User: What surface does the binder cover on this DUF982 domain-containing protein from Mesorhizobium?

Target: MSLLWFSPNVPVRTEVGHRYNCNNVQGAITELLKWSKRGRNSQIAADLCLDALDHKVRPEVLRDAFREAAAEQGVLHAMAPACCAA

Starting minibinder: MSLLERYYNRYKSLVKETLSPGEAERVLKFAEKLYEAVKELAEEQGLSEEEAVKLLKGALNNIGDEDVFEEFSEEEREEIERKLDEIKERILN

In silico complex, binder last:
């Protein structure tokens, strides 16, 4: 099974506190499965993972749902730092 | 025995045959969590046996995240990754 890559990555905090810059559907499945509480957004992301694995949706559709699920879990890191270059 | 359980049992057997006992124990510690989570998710969302196996295949195909490798040196990680790639080719095809 080939990895289904997506970009930009989704930076999440793992169970051990490390930063993981998730960039593929299979990696998102692994993180989603590790969460102890799966809310509505996690359920949506799980369904989209199956659709992406079946090539019914682009990996980026799954990525967006995974980001919302990670935010729901409170493990989403900031995608870009606040920049004073304004 | 469910299709998911049969698939996972074959994965466990291949891991134990390919990795040293210490390496296999550590890999299977993470793999077991993924397997149990897939079972739970399949029940929660009414997934078919085929859908559950597909999720497990996806998760096992990426078993090499930071959690698995935290306990290993860089050299150990490379060797384990080669062995896991061999297992993946035997079971994910």

Reply: Mainly a helical face, where the target's Ile29, Leu33, Ala46 and Leu50 form a nonpolar patch bordered by Lys34, Arg38 and Asp54. The binder lays its second and third helices across it and reaches the target's N-terminus. All structures and binding outcomes here are computed from models, not measured.

User: The first trial swaps two binder residues, Glu40Ser/Lys54Asp. What happens?

Reply: Glu40 forms a salt bridge with target Arg38, while Lys54 lies against target Leu50 and Leu53 and pairs with Asp54. Predicted affinity falls sharply, and no reliable pose emerges. Losing both bridges and setting acid against acid could explain it. The starting design remains the parent, the best so far.

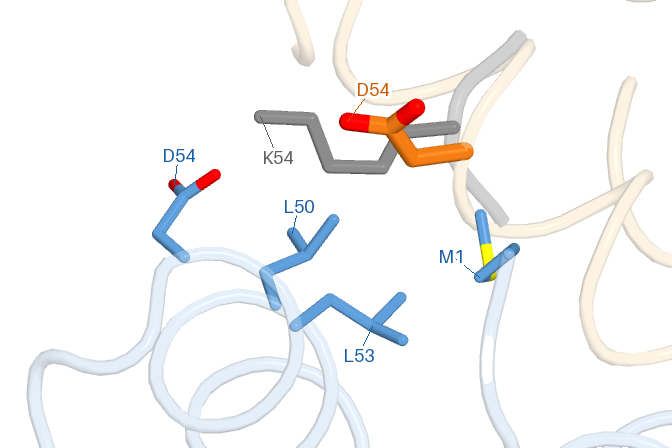
Lys54Asp on the parent's pose near target Leu50, Leu53 and Asp54, with the old side chain gray, the new orange and target residues blue. Dashes in these pictures mark polar contacts in a single prediction; the text counts only contacts that most of the models share.

User: And Glu40Ile/Lys54Thr?

Reply: The same two bridging residues are replaced, and this is predicted to destabilize the complex. The binder shifts, putting Ile40 on target Leu53 and leaving Thr54 without a lasting contact. Those charges probably help position it.

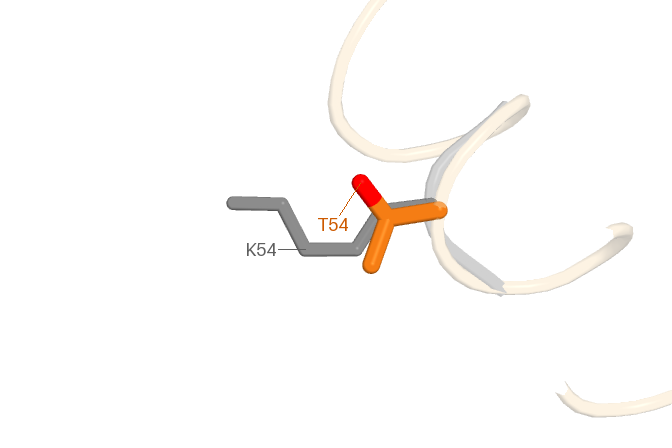
Lys54Thr, with the parent laid onto the variant's pose.

User: What about Asn62Asp?

Reply: Asn62 rests on target Gln26 and Gly27. Predicted affinity hardly moves. Aspartate only grazes those two, Tyr20 and Thr30, suggesting that this packing contributes little.

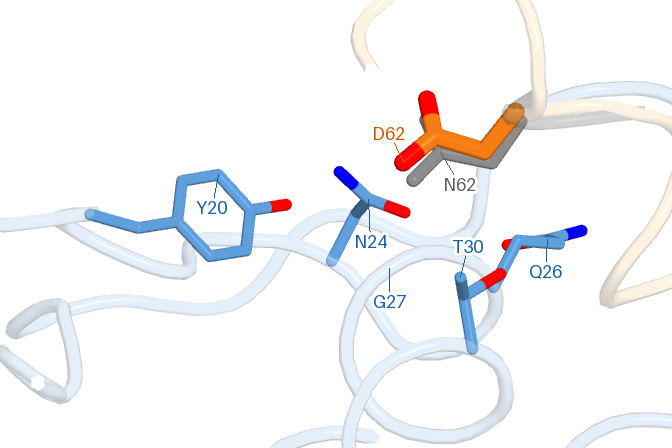
Asn62Asp with target Tyr20, Gln26, Gly27 and Thr30.

User: What does Glu66Gln/Glu70Asn do?

Reply: Glu66 has no stable partner, and Glu70 just brushes target His18. The complex is predicted to be about as stable as before. Gln66 hydrogen-bonds to target Lys34 and Asn70 still brushes His18, but such peripheral contacts may add little over water.

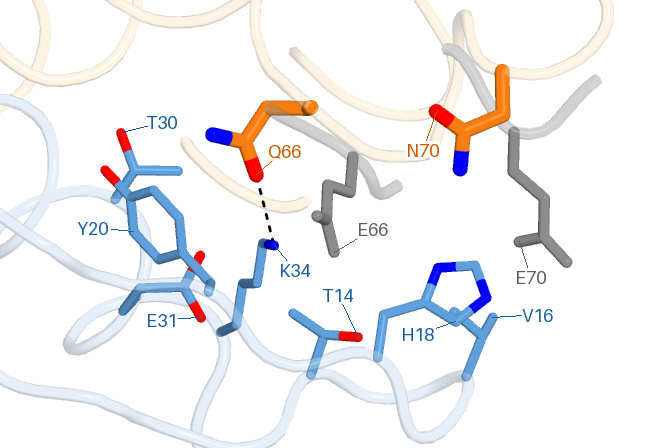
Glu66Gln/Glu70Asn with target His18 and Lys34.

User: How does Gln45Leu fare?

Reply: Gln45 packs against target Gln43 and hydrogen-bonds to its backbone and to Asp47. Predicted affinity holds steady. Leucine keeps only the packing, so the hydrogen bonds appear dispensable.

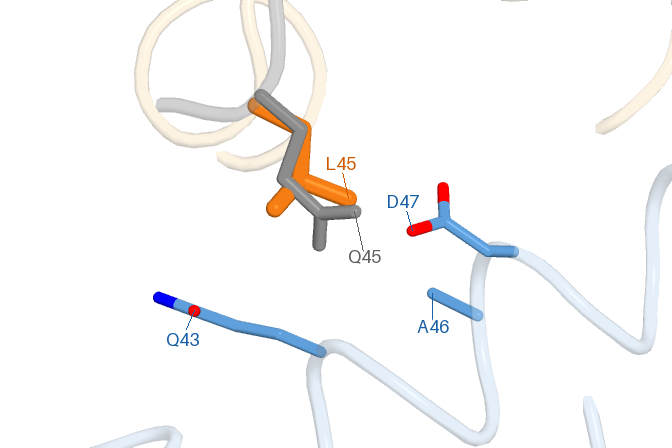
Gln45Leu with target Gln43, Ala46 and Asp47.

User: And Glu70Met/Leu92Glu?

Reply: Glu70 skims target His18, and Leu92 skims target Met1. There is no clear change in predicted affinity. Met70 settles on His18, binder Asp67 meets target Thr14, and Glu92 makes no persistent contact. These edges seem tolerant, and the parent is still the starting design.

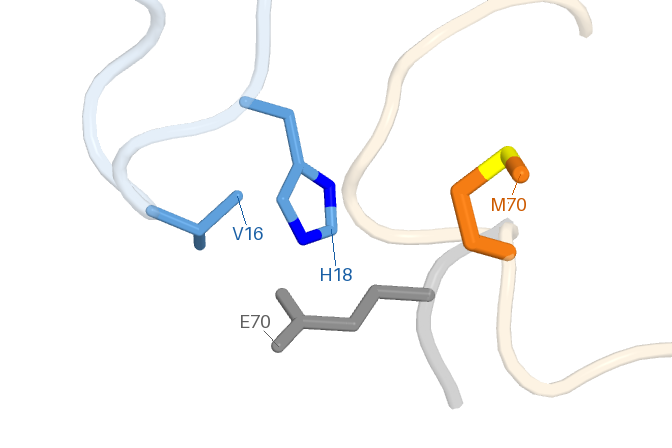
Glu70Met with target Val16 and His18.

User: What about Asn61Tyr?

Reply: Asn61 hydrogen-bonds to the backbone of target Met1. The swap is predicted to stabilize the complex. Tyrosine keeps that bond and packs against target Met1, Leu3 and Gln26, while binder Asn93 also bonds to the Met1 backbone. The ring probably covers surface that asparagine cannot reach. This design becomes the parent.

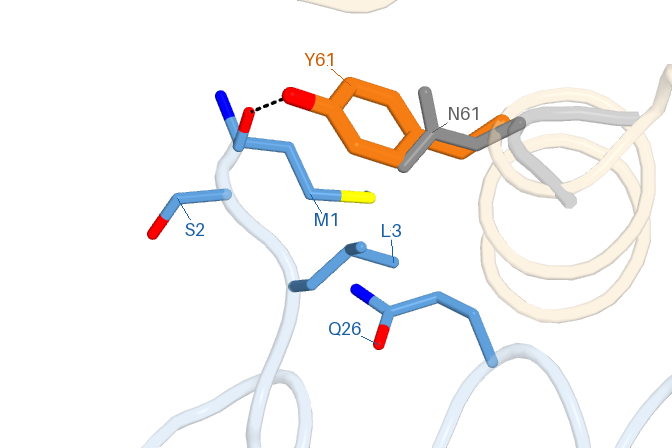
Asn61Tyr with target Met1, Ser2, Leu3 and Gln26.

User: What does Lys57Met do?

Reply: In this parent, Lys57 only grazes target Met1. Predicted affinity falls. Methionine packs on Met1 and binder Asp67 meets target Val16, but binder Asn93 loses its hydrogen bond. That loss, or the missing positive charge, may outweigh the added packing.

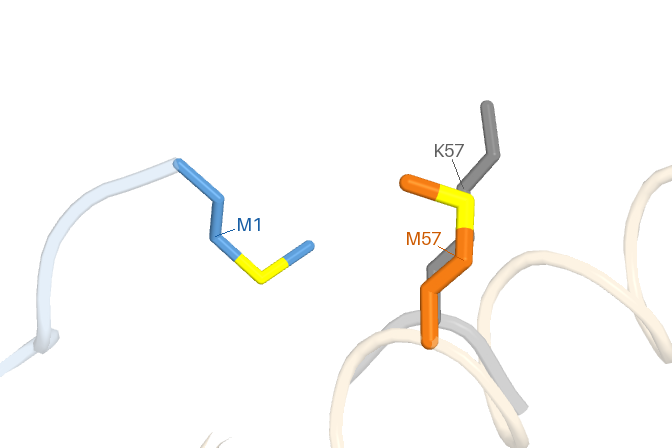
Lys57Met with target Met1.

User: And Val38Ala?

Reply: Val38 sits against target Leu33. Predicted affinity stays level. Alanine still reaches Leu33, while binder Phe30 and Asp67 pick up target Thr30 and Val16, respectively. A methyl group seems sufficient here.

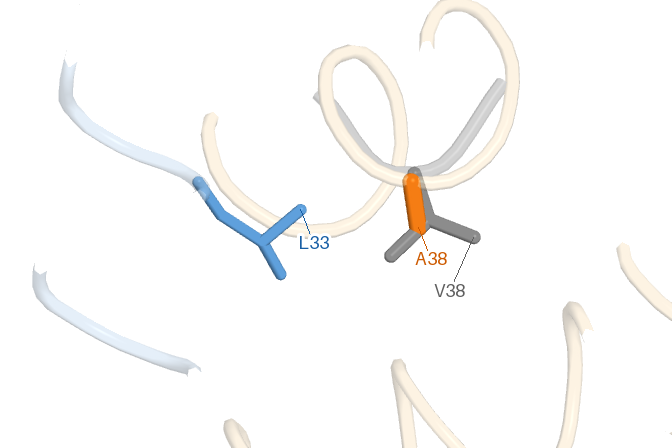
Val38Ala with target Leu33.

User: How about Gln45Asn?

Reply: Gln45 still engages target Gln43 and Asp47. Predicted stability is essentially unchanged. The shorter amide keeps the packing and both hydrogen bonds, and together with the leucine result this suggests a forgiving position.

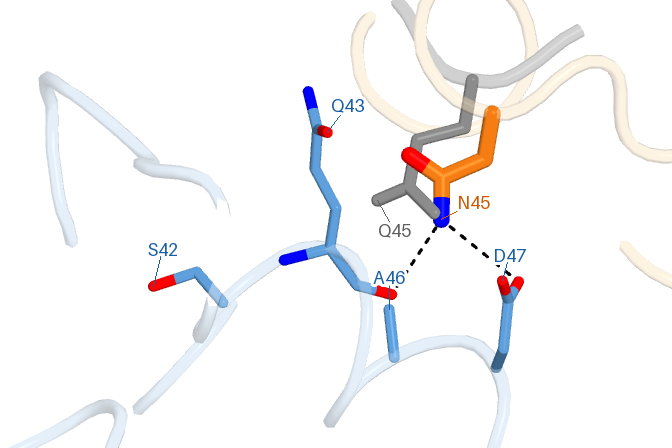
Gln45Asn with target Gln43 and Asp47.

User: What happens with Leu41Phe?

Reply: Leu41 packs against target Ala46. The swap is predicted to destabilize the complex. Phenylalanine touches both Ala46 and Arg38, but binder Gln45 loses its hydrogen bonds and binder Glu51 leaves target Leu50. Since those bonds look dispensable, the likelier problem is a bulky ring disturbing the overall fit.

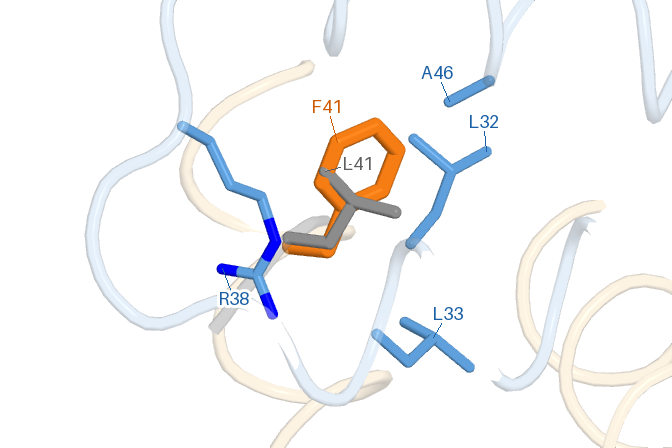
Leu41Phe with target Leu33, Arg38 and Ala46.

User: And Phe30Glu/Leu55Met?

Reply: Phe30 leans on target Lys34, and Leu55 on target Ile29 and Leu50. Predicted affinity rises. Glu30 forms a salt bridge with Lys34, and Met55 adds target Ala46 and Cys49 to the old contacts. Elsewhere, binder Lys33 pairs with target Glu15, Leu34 packs on target Thr30, and Asn62 hydrogen-bonds to target Asn24. Charge matching and a flexible chain filling the patch may both help, though their shares cannot be separated. Both swaps join Tyr61 in the new parent.

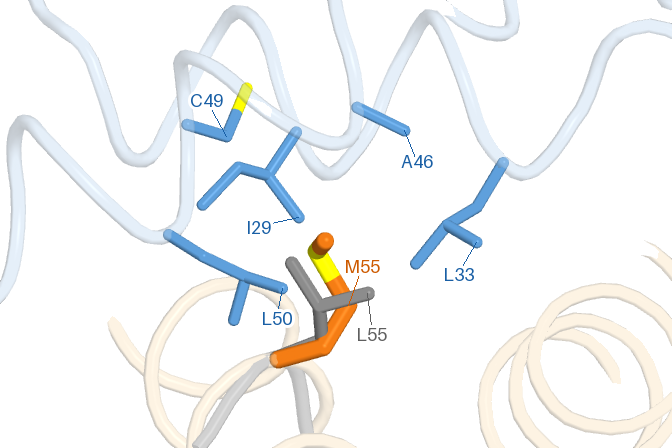
Leu55Met with target Ile29, Leu33, Ala46, Cys49 and Leu50.

User: What about Met55Leu/Lys57Met?

Reply: Met55 contacts target Ile29, Ala46, Cys49 and Leu50, while Lys57 brushes target Met1. Predicted affinity falls steeply. Leucine keeps only Ile29 and Leu50, and Met57 scarcely meets Met1. The binder's Leu34, Lys54 and Asn62 also lose contacts with target Thr30, Leu50 and Asn24, respectively. Thinner packing may contribute, but Lys57Met is unfavorable even alone.

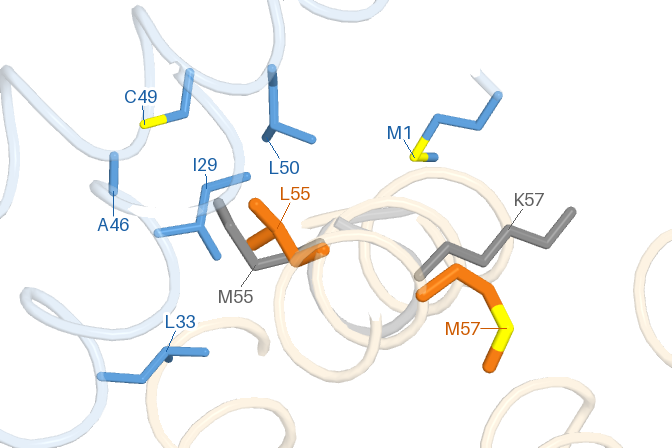
Met55Leu/Lys57Met with target Met1, Ile29, Ala46, Cys49 and Leu50.

User: How does Asp65Gln/Lys88Glu fare?

Reply: Asp65 sits near the like-charged target Glu31, and Lys88 has no regular target contact. The pair is predicted to destabilize the complex severely, leaving no dependable pose. The contacts do not explain this, since removing a repulsion would ordinarily help.

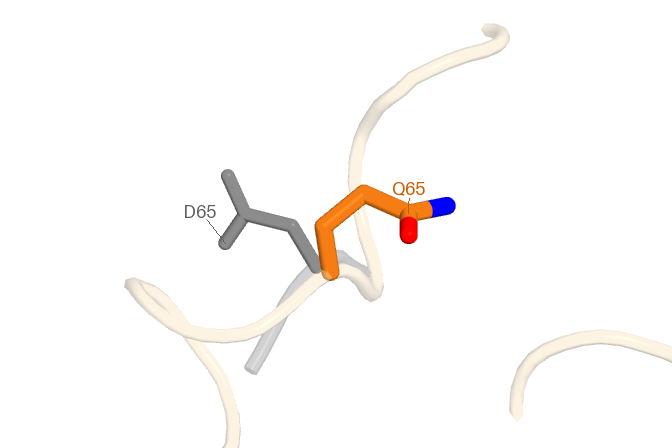
Asp65Gln laid onto the parent's pose.

User: And Glu40Tyr?

Reply: Glu40 supplies a salt bridge to target Arg38. Predicted affinity falls a long way, and the binder finds no convincing placement. With serine and isoleucine also appearing in losing variants, this lone swap suggests that the acid matters, although tyrosine's bulk could add to the cost.

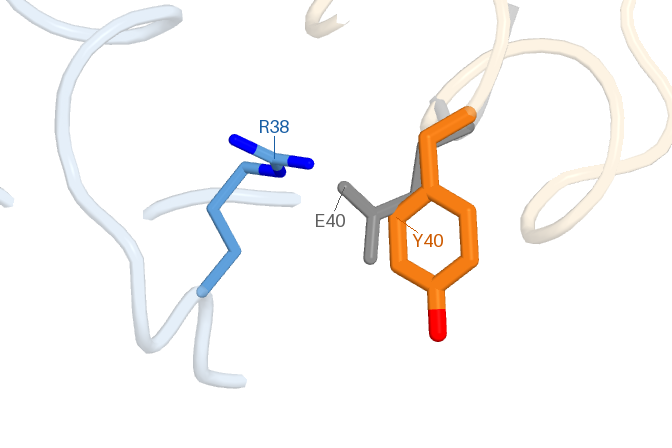
Glu40Tyr on the parent's pose, with target Arg38.

User: What does Glu51Gln/Glu70Pro do?

Reply: Glu51 lies against target Leu50, and Glu70 lightly touches target His18. A large fall in affinity is predicted, with no trustworthy pose. Proline might distort the binder's loop, but either swap could be responsible.

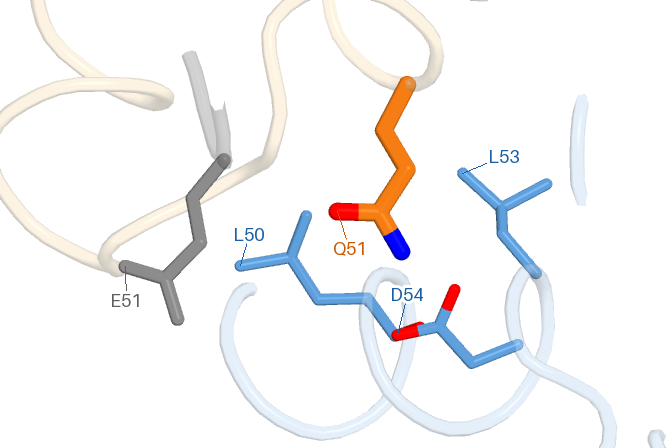
Glu51Gln on the parent's pose, with target Leu50, Leu53 and Asp54.

User: And Glu51Gln/Glu78Arg?

Reply: Glu51 again starts on target Leu50, while Glu78, in the fourth helix, has no steady target partner. These swaps are predicted to destabilize the complex greatly, and the pose is uncertain. Suspicion falls on the shared Glu51Gln, but it is never tried alone, and packing on a leucine does not explain a need for charge.

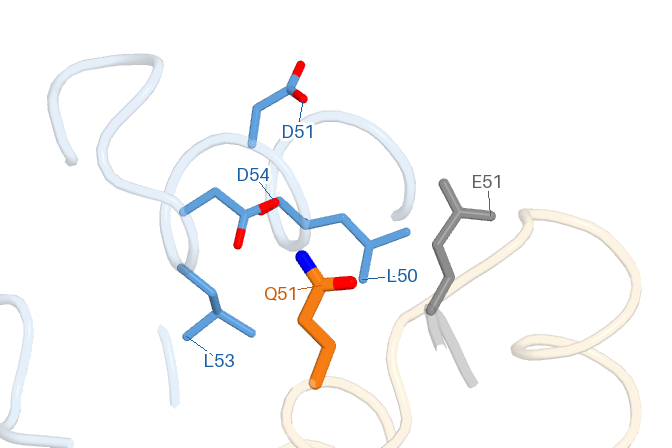
Glu51Gln on the parent's pose, with target Leu50, Asp51, Leu53 and Asp54.

User: What about Ala37Val?

Reply: Ala37 packs against target Leu33. Predicted affinity falls markedly. The binder adopts a different pose, with valine on target Cys49 and Leu50. The original fit probably has no room for a branched side chain.

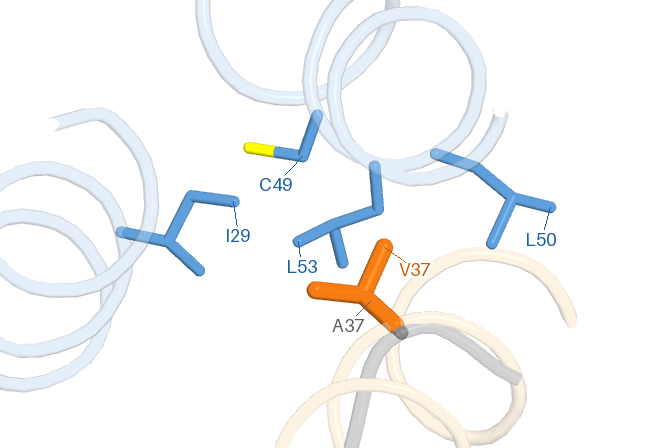
Ala37Val with the parent laid onto the variant's pose, near target Ile29, Cys49, Leu50 and Leu53.

User: And Met55Trp?

Reply: Met55 nestles among target Ile29, Ala46, Cys49 and Leu50. The swap is predicted to destabilize the complex strongly. Tryptophan keeps all four and adds Leu33, yet binder Gln45 loses its contacts with target Gln43 and Asp47. The large, rigid ring may wedge the helices apart, so touching more residues need not mean fitting better.

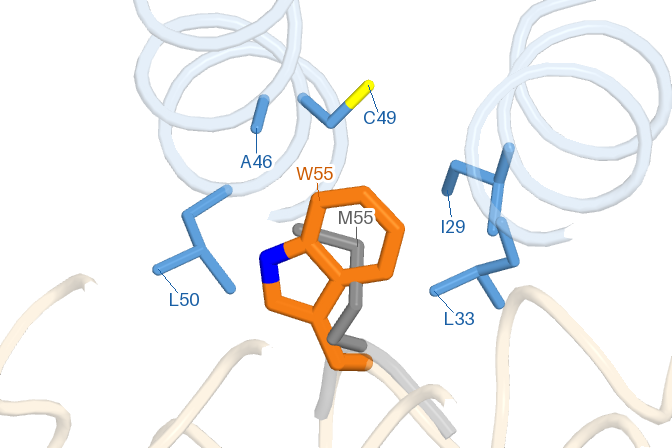
Met55Trp with target Ile29, Leu33, Ala46, Cys49 and Leu50.

User: Which design comes out best overall?

Reply: The one carrying Phe30Glu/Leu55Met/Asn61Tyr, which has a confidently modeled interface and higher predicted affinity than the start.

Final minibinder: MSLLERYYNRYKSLVKETLSPGEAERVLKEAEKLYEAVKELAEEQGLSEEEAVKMLKGALYNIGDEDVFEEFSEEEREEIERKLDEIKERILN

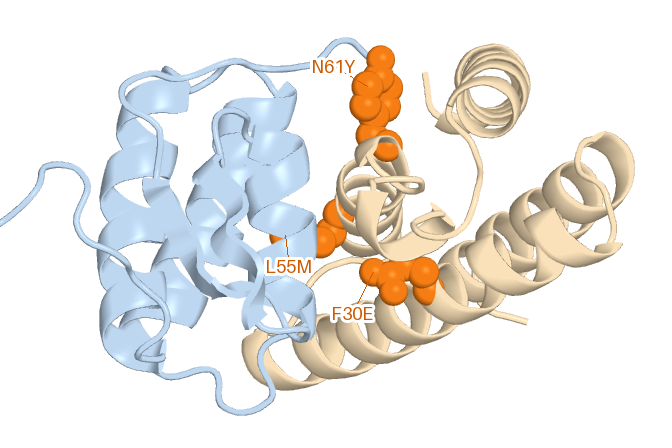
The final complex, with the target pale blue, the binder pale orange and the changed side chains as orange spheres.

User: So what does this target want from a binder?

Reply: The predictions favor a closely fitted nonpolar center: small Ala37 against target Leu33, Leu41 against target Ala46, and flexible Met55 among target Ile29, Ala46, Cys49 and Leu50. At the target's N-terminus, they favor an aromatic Tyr61 that also hydrogen-bonds to the backbone.

Around the rim, they favor opposite charges, most clearly binder Glu40 with target Arg38. Binder Glu30 with target Lys34 and binder Lys54 with target Asp54 are supported only by paired swaps. Binder positions 38, 45 and 62 tolerate the swaps tried.

The models argue against extra bulk at binder positions 37, 41 and 55, against methionine in place of Lys57 and, less certainly, against neutralizing Glu51.